Client: The target is a bacterial acetyltransferase, with this sequence: MFLKDSSNGHLVEVLDTAALFDPSETHFEGRYNWGEDLPDPEPFAKAAMIFPSGEALPRCWLDTHYRDDELRR

The starting binder is a nanobody: QVQLVESGGGLVQPGGSLRLSCAASGSDSIFISMGWYRQAPGEQRESVASMLYDGKTWYADSVKGRFTISRDNAKNTVALQMNSLKPEDTAVYYCHAVDSYGDYVRQYWGQGTQVTVSS

Modelled complex:
């Protein structure tokens, strides 16, 4: 699975999808995709990612209170 | 329209301290996440510290124990207390914030503030 770093437009390979989908986690393990060269894994902030298409991430990946806010308001 | 305004950067000697501040204006949004990134010349922008609305924090290993992030949710501000600064901390520091837009998030970046650690 690939995301894009919004700060530079480079692709990021997601190495830990469980952290990605857990809204209580702020970061996931990934690495920049530089083609044939594979850098060491490093943490990436989910909050700074977009889909490769340029579309924004779902709120439910980042907000533990997504449904609570709707019910209260 | 949301604007993030950083302040507090500057030149400091190794071992010194700085406090960065960032205020979000032009929005009544609840920011799910606010945080700090940095970029040294020739490098990619990296996450330094972040704080969720509920107070959960994350720090890069290189700054743990030296940097402290804090938020004032009522004022939509985030701050970074930087102690025991090292030349390796030299970078442009960027404020970053995320709010919700329906079922999706929106990201905002500040313009950056320079931090230089040099003797």
């Amino acid at each position: 699975m690939f995301l894009k770093d919004s700060s530079n437009g480079h692709l990021v390979e997601v190495l830990d999808t469980a952290a990605l989908f857990d809204p209580s986690e702020t970061h996931f393990e990934g690495r920049y995709n530089w083609g044939e060269d594979l850098p060491d894994p490093e943490p990436f902030a989910k909050a700074a990612m977009i889909f490769p298409s340029g579309e924004a991430l779902p709120r439910c990946w980042l907000d533990t209170h997504y449904r609570d806010d709707e019910l209260r308001r | 329209q949301v604007q993030l305004v950083e302040s507090g950067g500057g030149l400091v000697q190794p071992g010194g301290s700085l406090r960065l501040s960032c205020a979000a204006s032009g929005s009544d949004s609840i920011f799910i996440s606010m945080g700090w990134y940095r970029q040294a010349p020739g490098e990619q922008r990296e996450s330094v510290a972040s704080m969720l609305y509920d107070g959960k924090t994350w720090y890069a290993d290189s700054v743990k124990g030296r940097f402290t992030i804090s938020r004032d949710n009522a004022k939509n501000t985030v701050a970074l207390q930087m102690n025991s600064l090292k030349p390796e901390d030299t970078a442009v520091y960027y404020c970053h914030a995320v709010d919700s837009y329906g079922d999706y998030v929106r990201q905002y970046w500040g313009q950056g503030t320079q931090v230089t650690v040099s003797s």

Consultant: All structures and outcomes here come from computation, not from laboratory measurement.

Client: Numbering each chain sequentially, would the binder mutant S100G, D103Q, Y104W bind better or worse than the start, our reference?

Consultant: Neither; it is predicted to bind about the same, so the reference stays. In CDR3, G100 nearly loses target R59. Q103 keeps the backbone hydrogen bond to R59 but drops the bond to target Y66, while W104 still rests on target A56. Binder Y53 gains contact with target H65, perhaps offsetting the losses.

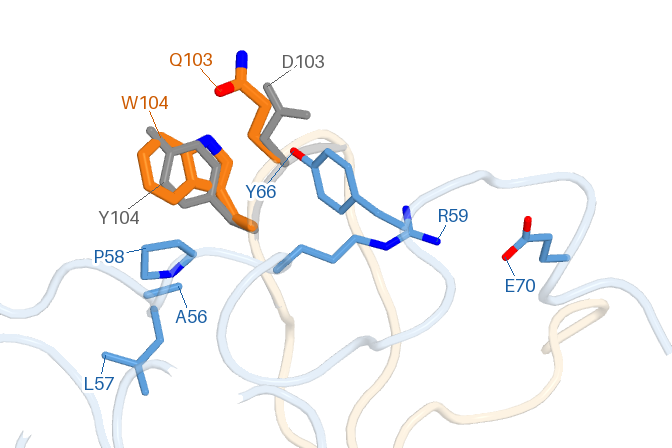
D103Q and Y104W, with old side chains gray, new ones orange, and target residues including A56, R59 and Y66 blue. Throughout, dashed lines are the polar contacts of just the one model drawn; the text follows the consensus of the predictions, so the two can differ.

Client: Is complex formation favoured or disfavoured by I30R?

Consultant: Favoured, in the prediction, and this mutant becomes the reference. I30 in CDR1 has no stable partner, whereas arginine forms a salt bridge with target D63. That pairing apparently outweighs having the positive target R59 nearby.

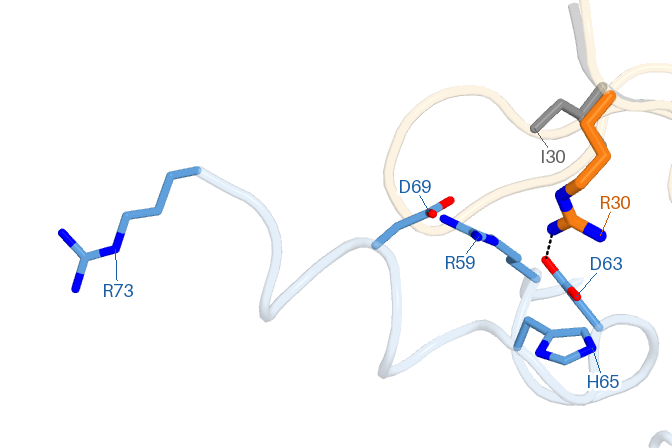
I30R near target R59, D63 and H65.

Client: Could W58T, H96F and Q107L weaken the interaction?

Consultant: Yes, they are predicted to weaken it greatly. In the reference, W58 in CDR2 lies against target H27 and P43. In CDR3, H96 contacts target A47 and A48, and Q107 hydrogen-bonds to target S6 and the backbone of A47 and M49. The mutant cannot be placed reliably, so its contacts are unknown, and no single replacement can be blamed.

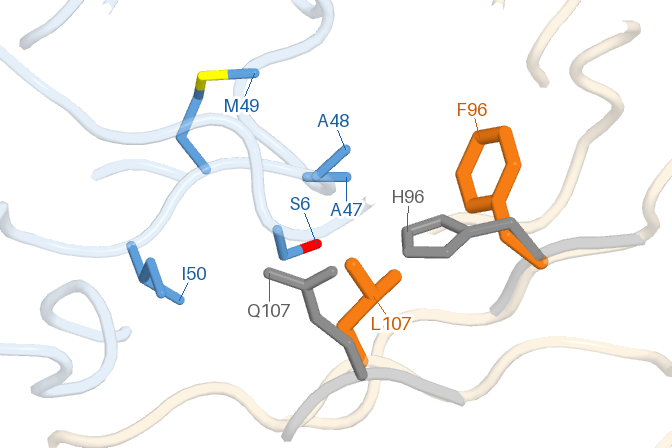
Q107L and H96F, overlaid on the reference pose, near target S6, A47 and A48.

Client: Estimate whether D99E, Y104F and Q107S improve, impair or maintain binding.

Consultant: They likely impair it, according to the model. Binder position 99 has no lasting contact either way, and F104 keeps target A56. Serine at 107 loses glutamine's hydrogen bonds and only grazes target A47. That loss is the probable cause, even though binder W109 gains contact with target A48.

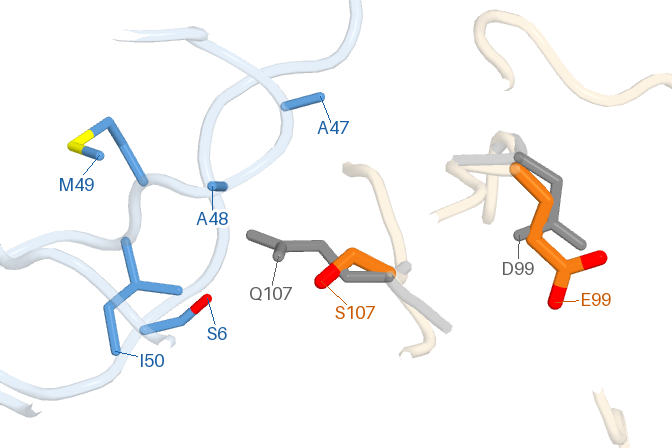
Q107S and D99E, with target S6, A47 and M49.

Client: Would the K56Y mutant bind better or worse than the reference?

Consultant: Far worse, by prediction. K56 in CDR2 touches target S24 and hydrogen-bonds to its backbone. The tyrosine mutant has no dependable pose; possibly a bulky ring cannot reproduce the fit of a slender, flexible lysine.

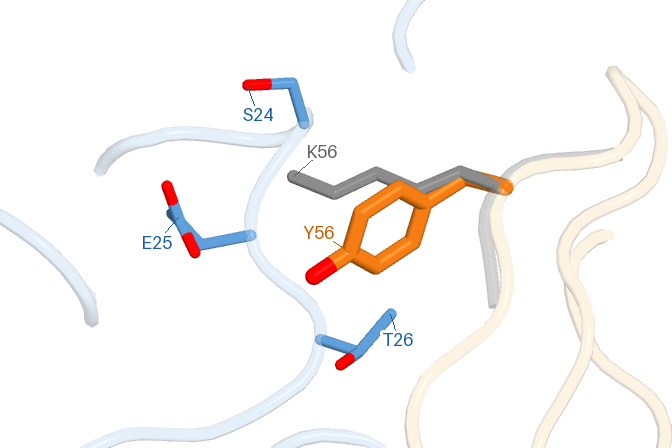
K56Y, overlaid on the reference pose, near target S24, E25 and T26.

Client: Is complex formation favoured or disfavoured by W58Q and Y104R?

Consultant: Disfavoured, as modelled. R104 adds a hydrogen bond to the backbone of target A56, but Q58 keeps only target H27, losing P43. The binder's framework suffers too: Y37 leaves target A45, Q44 leaves target Y32, and S47 loses its bond to target H27. The broad tryptophan ring may help seat this face, though its effect is not isolated.

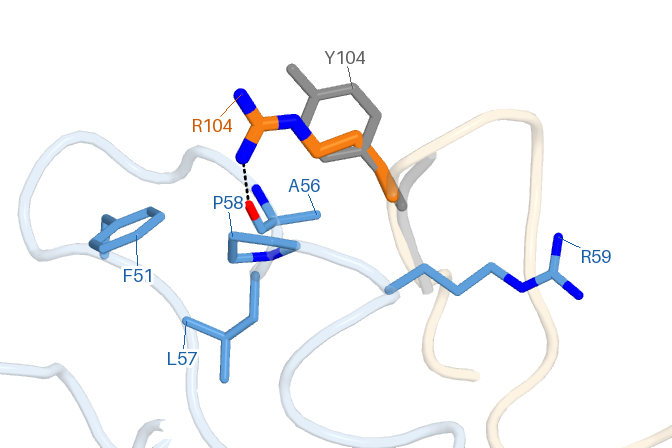
Y104R near target A56, L57 and P58.

Client: Could I32Y weaken the interaction?

Consultant: Yes, the predicted weakening is large. I32 in CDR1 sits against target L62 and D63. Tyrosine contacts target R59 and D63 and hydrogen-bonds to D63, but gives up L62. The contacts alone hardly explain so large a drop; the ring may be too big for this spot.

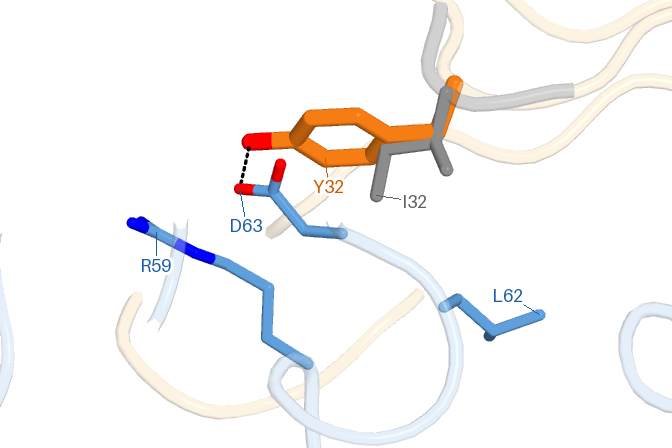
I32Y near target R59, L62 and D63.

Client: Do you estimate that S50T and Y104F improve, impair or maintain binding?

Consultant: They are expected to improve it, and both enter the reference. S50 in CDR2 only brushes target H27, whereas threonine, with its extra methyl group, packs against target T26. F104 meets target A56 as tyrosine does. The new packing is the likelier explanation, but this mutant cannot separate the two.

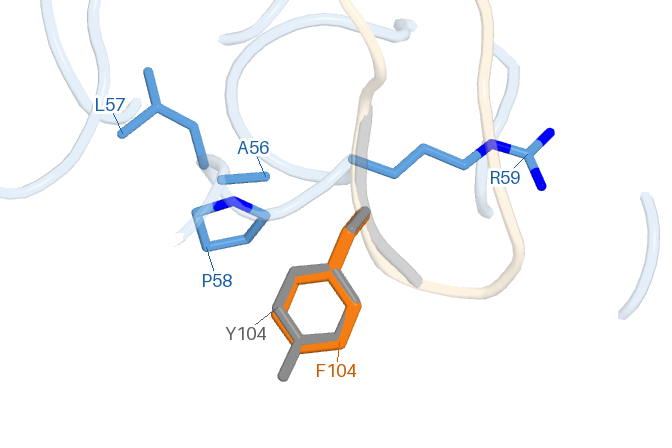
Y104F near target A56, L57 and P58.

Client: Would the S100A, D103N, F104L mutant bind better or worse?

Consultant: Neither; computed binding is about the same, and the reference stays. A100 still contacts target R59, N103 loses the backbone bond to it, and L104 lets go of target A56. This stretch of CDR3 appears fairly tolerant.

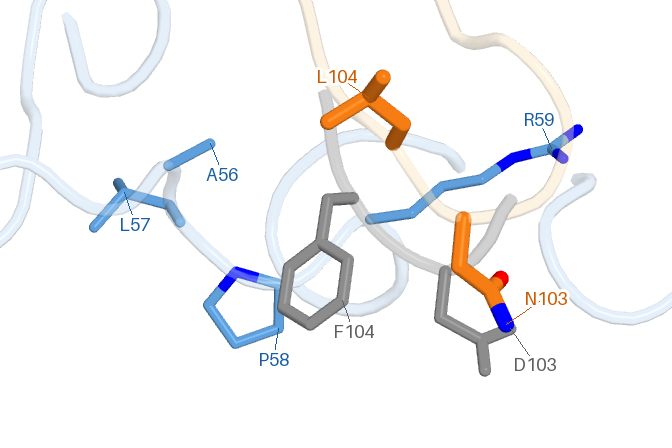
D103N and F104L near target A56 and R59.

Client: Is complex formation favoured or disfavoured by T50S, F104Y and Q107S?

Consultant: Strongly disfavoured, in the prediction. Y104 retains target A56, but S50 gives up target T26, and S107 loses the bonds to target S6, A47 and M49. Binder H96 also parts from target A48, and binder W109 from target S7. Serine seems too short to do glutamine's job.

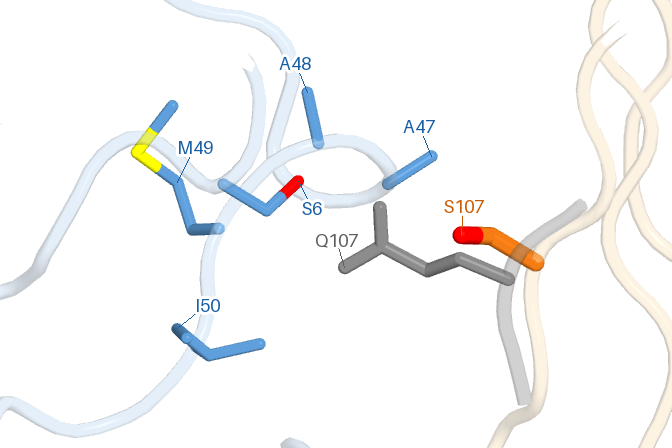
Q107S near target S6, A47 and M49.

Client: Could F104Y alone weaken the interaction?

Consultant: Unlikely; it is predicted to stay similar, and the reference keeps F104. Either ring lies on target A56, so the hydroxyl seems unimportant. This points to S50T as the source of the earlier gain.

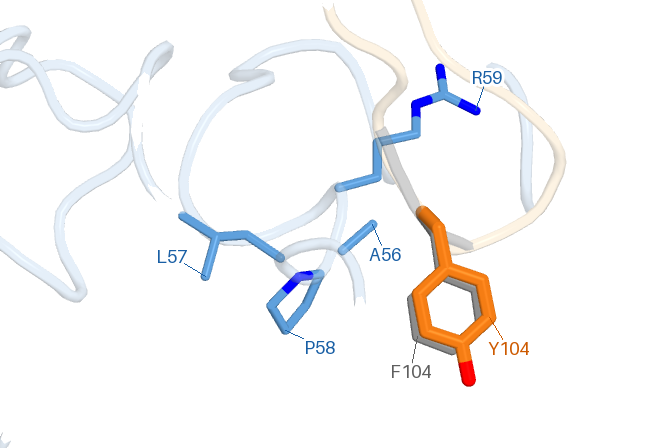
F104Y near target A56, L57 and P58.

Client: What is your estimate for I32T, S100A and D103R?

Consultant: They likely impair binding severely, as computed, leaving no trustworthy pose. Threonine puts a polar group where I32 meets target L62, and arginine brings positive charge to a position that bonds with target R59. Either could hurt. S100A, also beside R59, is less suspect, being tolerated in another mutant.

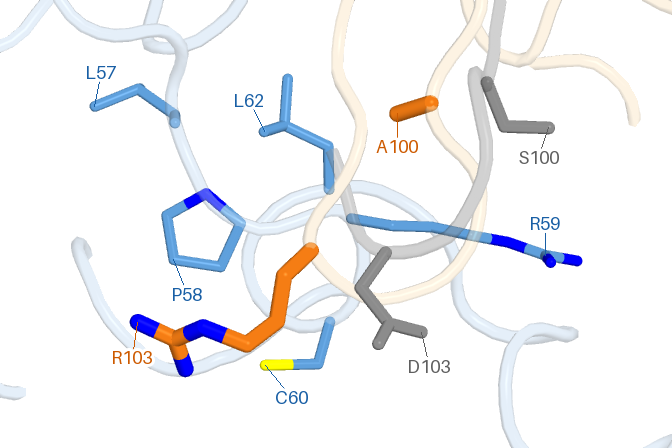
D103R and S100A, overlaid on the reference pose, near target R59 and L62.

Client: Would the R30Y, L52A mutant bind better or worse?

Consultant: Worse than the reference, by prediction. Y30 hydrogen-bonds to target D63 and touches target H65, but the salt bridge is gone. In CDR2, A52 no longer reaches target T26, and binder S47, T50 and K56 lose their packing against target H27, T26 and S24, respectively. Both lost charge and lost bulk may contribute.

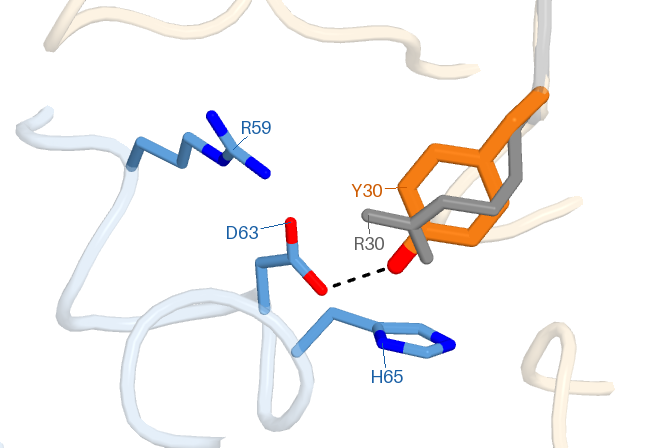
R30Y near target R59, D63 and H65.

Client: Is complex formation favoured or disfavoured by R30H, V105T and Q107S?

Consultant: Heavily disfavoured, in the model. H30 loses target D63, and S107 again lacks glutamine's hydrogen bonds. In CDR3, T105 keeps valine's backbone pairing with target L57 and adds a hydrogen bond there, but no longer packs against it. The added bond evidently cannot cover the combined losses.

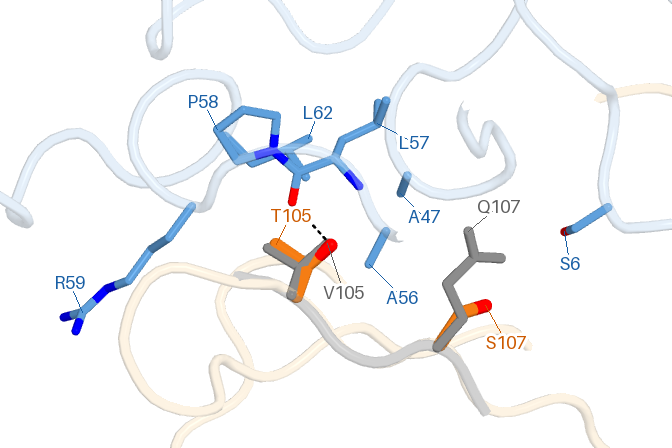
V105T and Q107S near target S6, A47, L57 and L62.

Client: Could K56H weaken the interaction?

Consultant: Yes, weaker binding is expected. Histidine scarcely reaches target S24 and loses the bond to its backbone, although binder Q107 gains packing on target A47. Together with K56Y, this suggests that rings substitute poorly for lysine's long, amine-tipped chain.

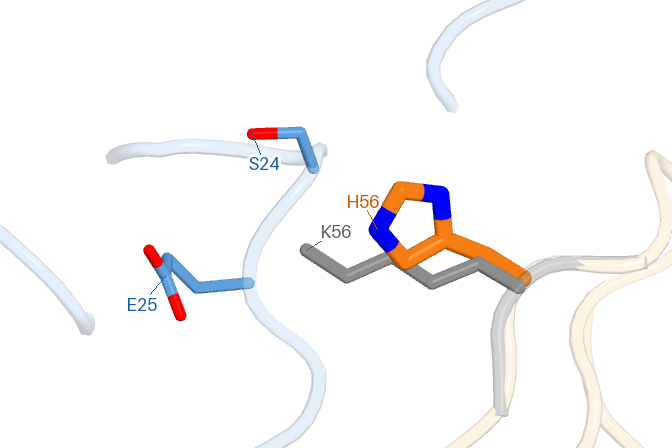
K56H near target S24 and E25.

Client: Estimate whether K56Y, D103A and Q107W improve, impair or maintain binding.

Consultant: They are predicted to impair it greatly, and the mutant's placement is uncertain. The replaced residues bond to target S24, R59 and the patch around A47. K56Y is very damaging alone, so this says little about the other two.

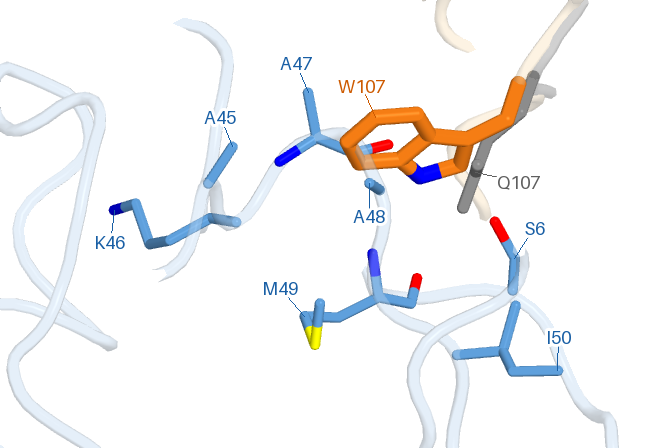
Q107W, overlaid on the reference pose, near target S6, A47 and A48.

Client: Would the Q107M mutant bind better or worse?

Consultant: Neither; modelled binding is about the same, so Q107 stays. Methionine loses glutamine's hydrogen bonds but lies against target S6 and A48, while binder K56 loses its packing on target S24. A similarly long, unbranched side chain can apparently compensate through fit, so those bonds seem replaceable.

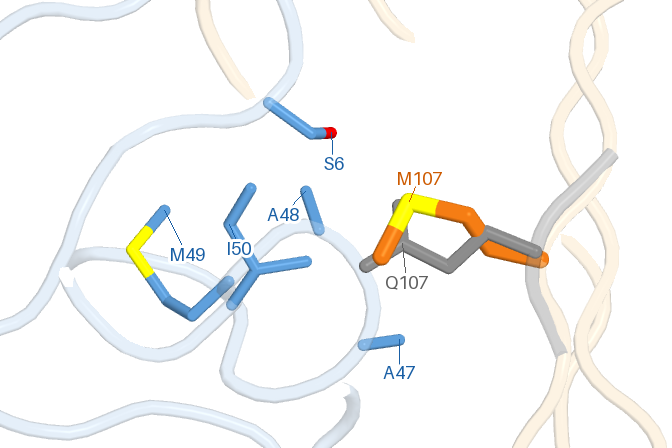
Q107M near target S6, A48 and M49.

Client: Is complex formation favoured or disfavoured by D103W, F104E and Q107Y?

Consultant: Sharply disfavoured, as computed. The original residues meet target R59, A56 and the patch around A47, but without a credible pose the new contacts are unknown. The large rings may crowd the interface, or glutamate may sit poorly by the nonpolar A56.

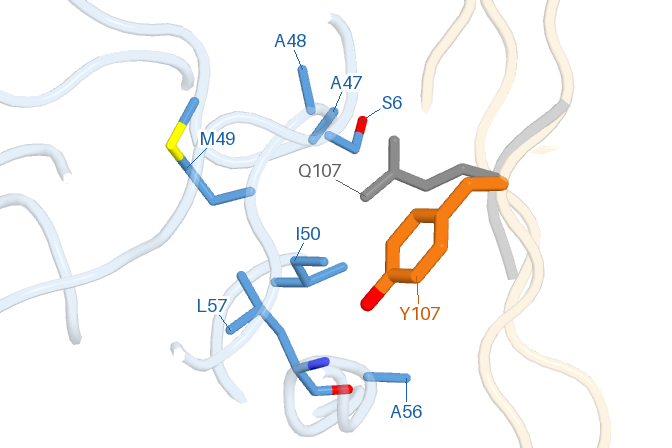
Q107Y, overlaid on the reference pose, near target S6, A47 and M49.

Client: Could S33D, L52I and V98L weaken the interaction?

Consultant: Unlikely; they are predicted to strengthen it, and all three join the reference. In CDR1, D33 packs against target A47, which serine only skims. In CDR3, the longer L98 keeps A47 and also reaches target L62. Meanwhile I52 and binder T50 lose their packing on target T26, as do binder I32 on target L62 and binder S47 on target H27. Better filling around A47 may outweigh these losses, but no replacement earns the credit alone.

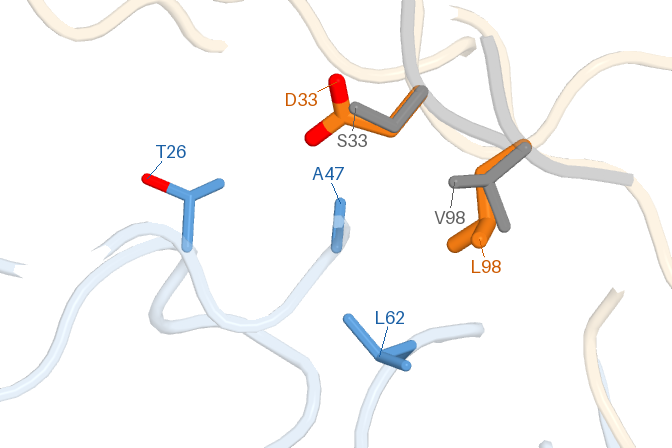
V98L and S33D, with target T26, A47 and L62.

Client: Which design is best overall?

Consultant: The one carrying I30R, S33D, S50T, L52I, V98L and Y104F. It is predicted to bind far better than the start, with a confidently modelled interface. Its sequence is: QVQLVESGGGLVQPGGSLRLSCAASGSDSRFIDMGWYRQAPGEQRESVATMIYDGKTWYADSVKGRFTISRDNAKNTVALQMNSLKPEDTAVYYCHALDSYGDFVRQYWGQGTQVTVSS

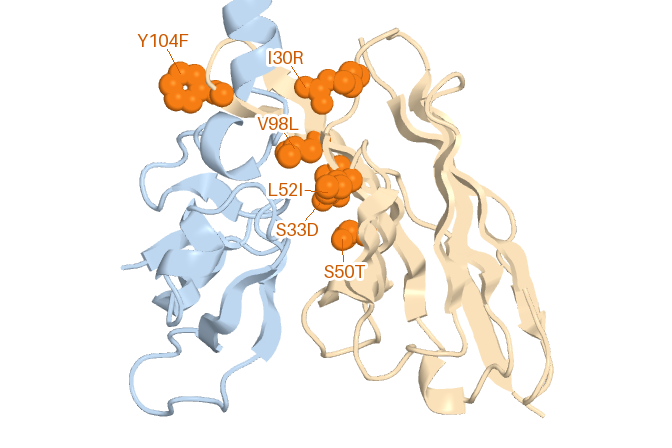
The final complex, with the target pale blue, the binder pale orange, and side chains that differ from the start as orange spheres.

Client: What does this target want from a binder?

Consultant: The predictions favour arginine at binder position 30 to pair with target D63, isoleucine at 32 beside it, and lysine at 56 to reach the backbone of target S24. At 107 they favour a long, unbranched glutamine or methionine against target S6 and A48. Threonine at 50 appears helpful, although its contact with target T26 does not persist.

From combined replacements, and so with less certainty, they favour tryptophan at 58 over target H27 and P43, aspartate at 33 with leucine at 98 around target A47, and valine at 105 along target L57. Binder positions 100, 103 and 104 accept several alternatives.

The predictions argue against rings at 56 and tyrosine at 32. Serine, leucine or large aromatics at 107 also look risky, though they appear only alongside other replacements. An extra hydrogen bond is no guarantee of better predicted binding here; the side chain apparently has to fit as well.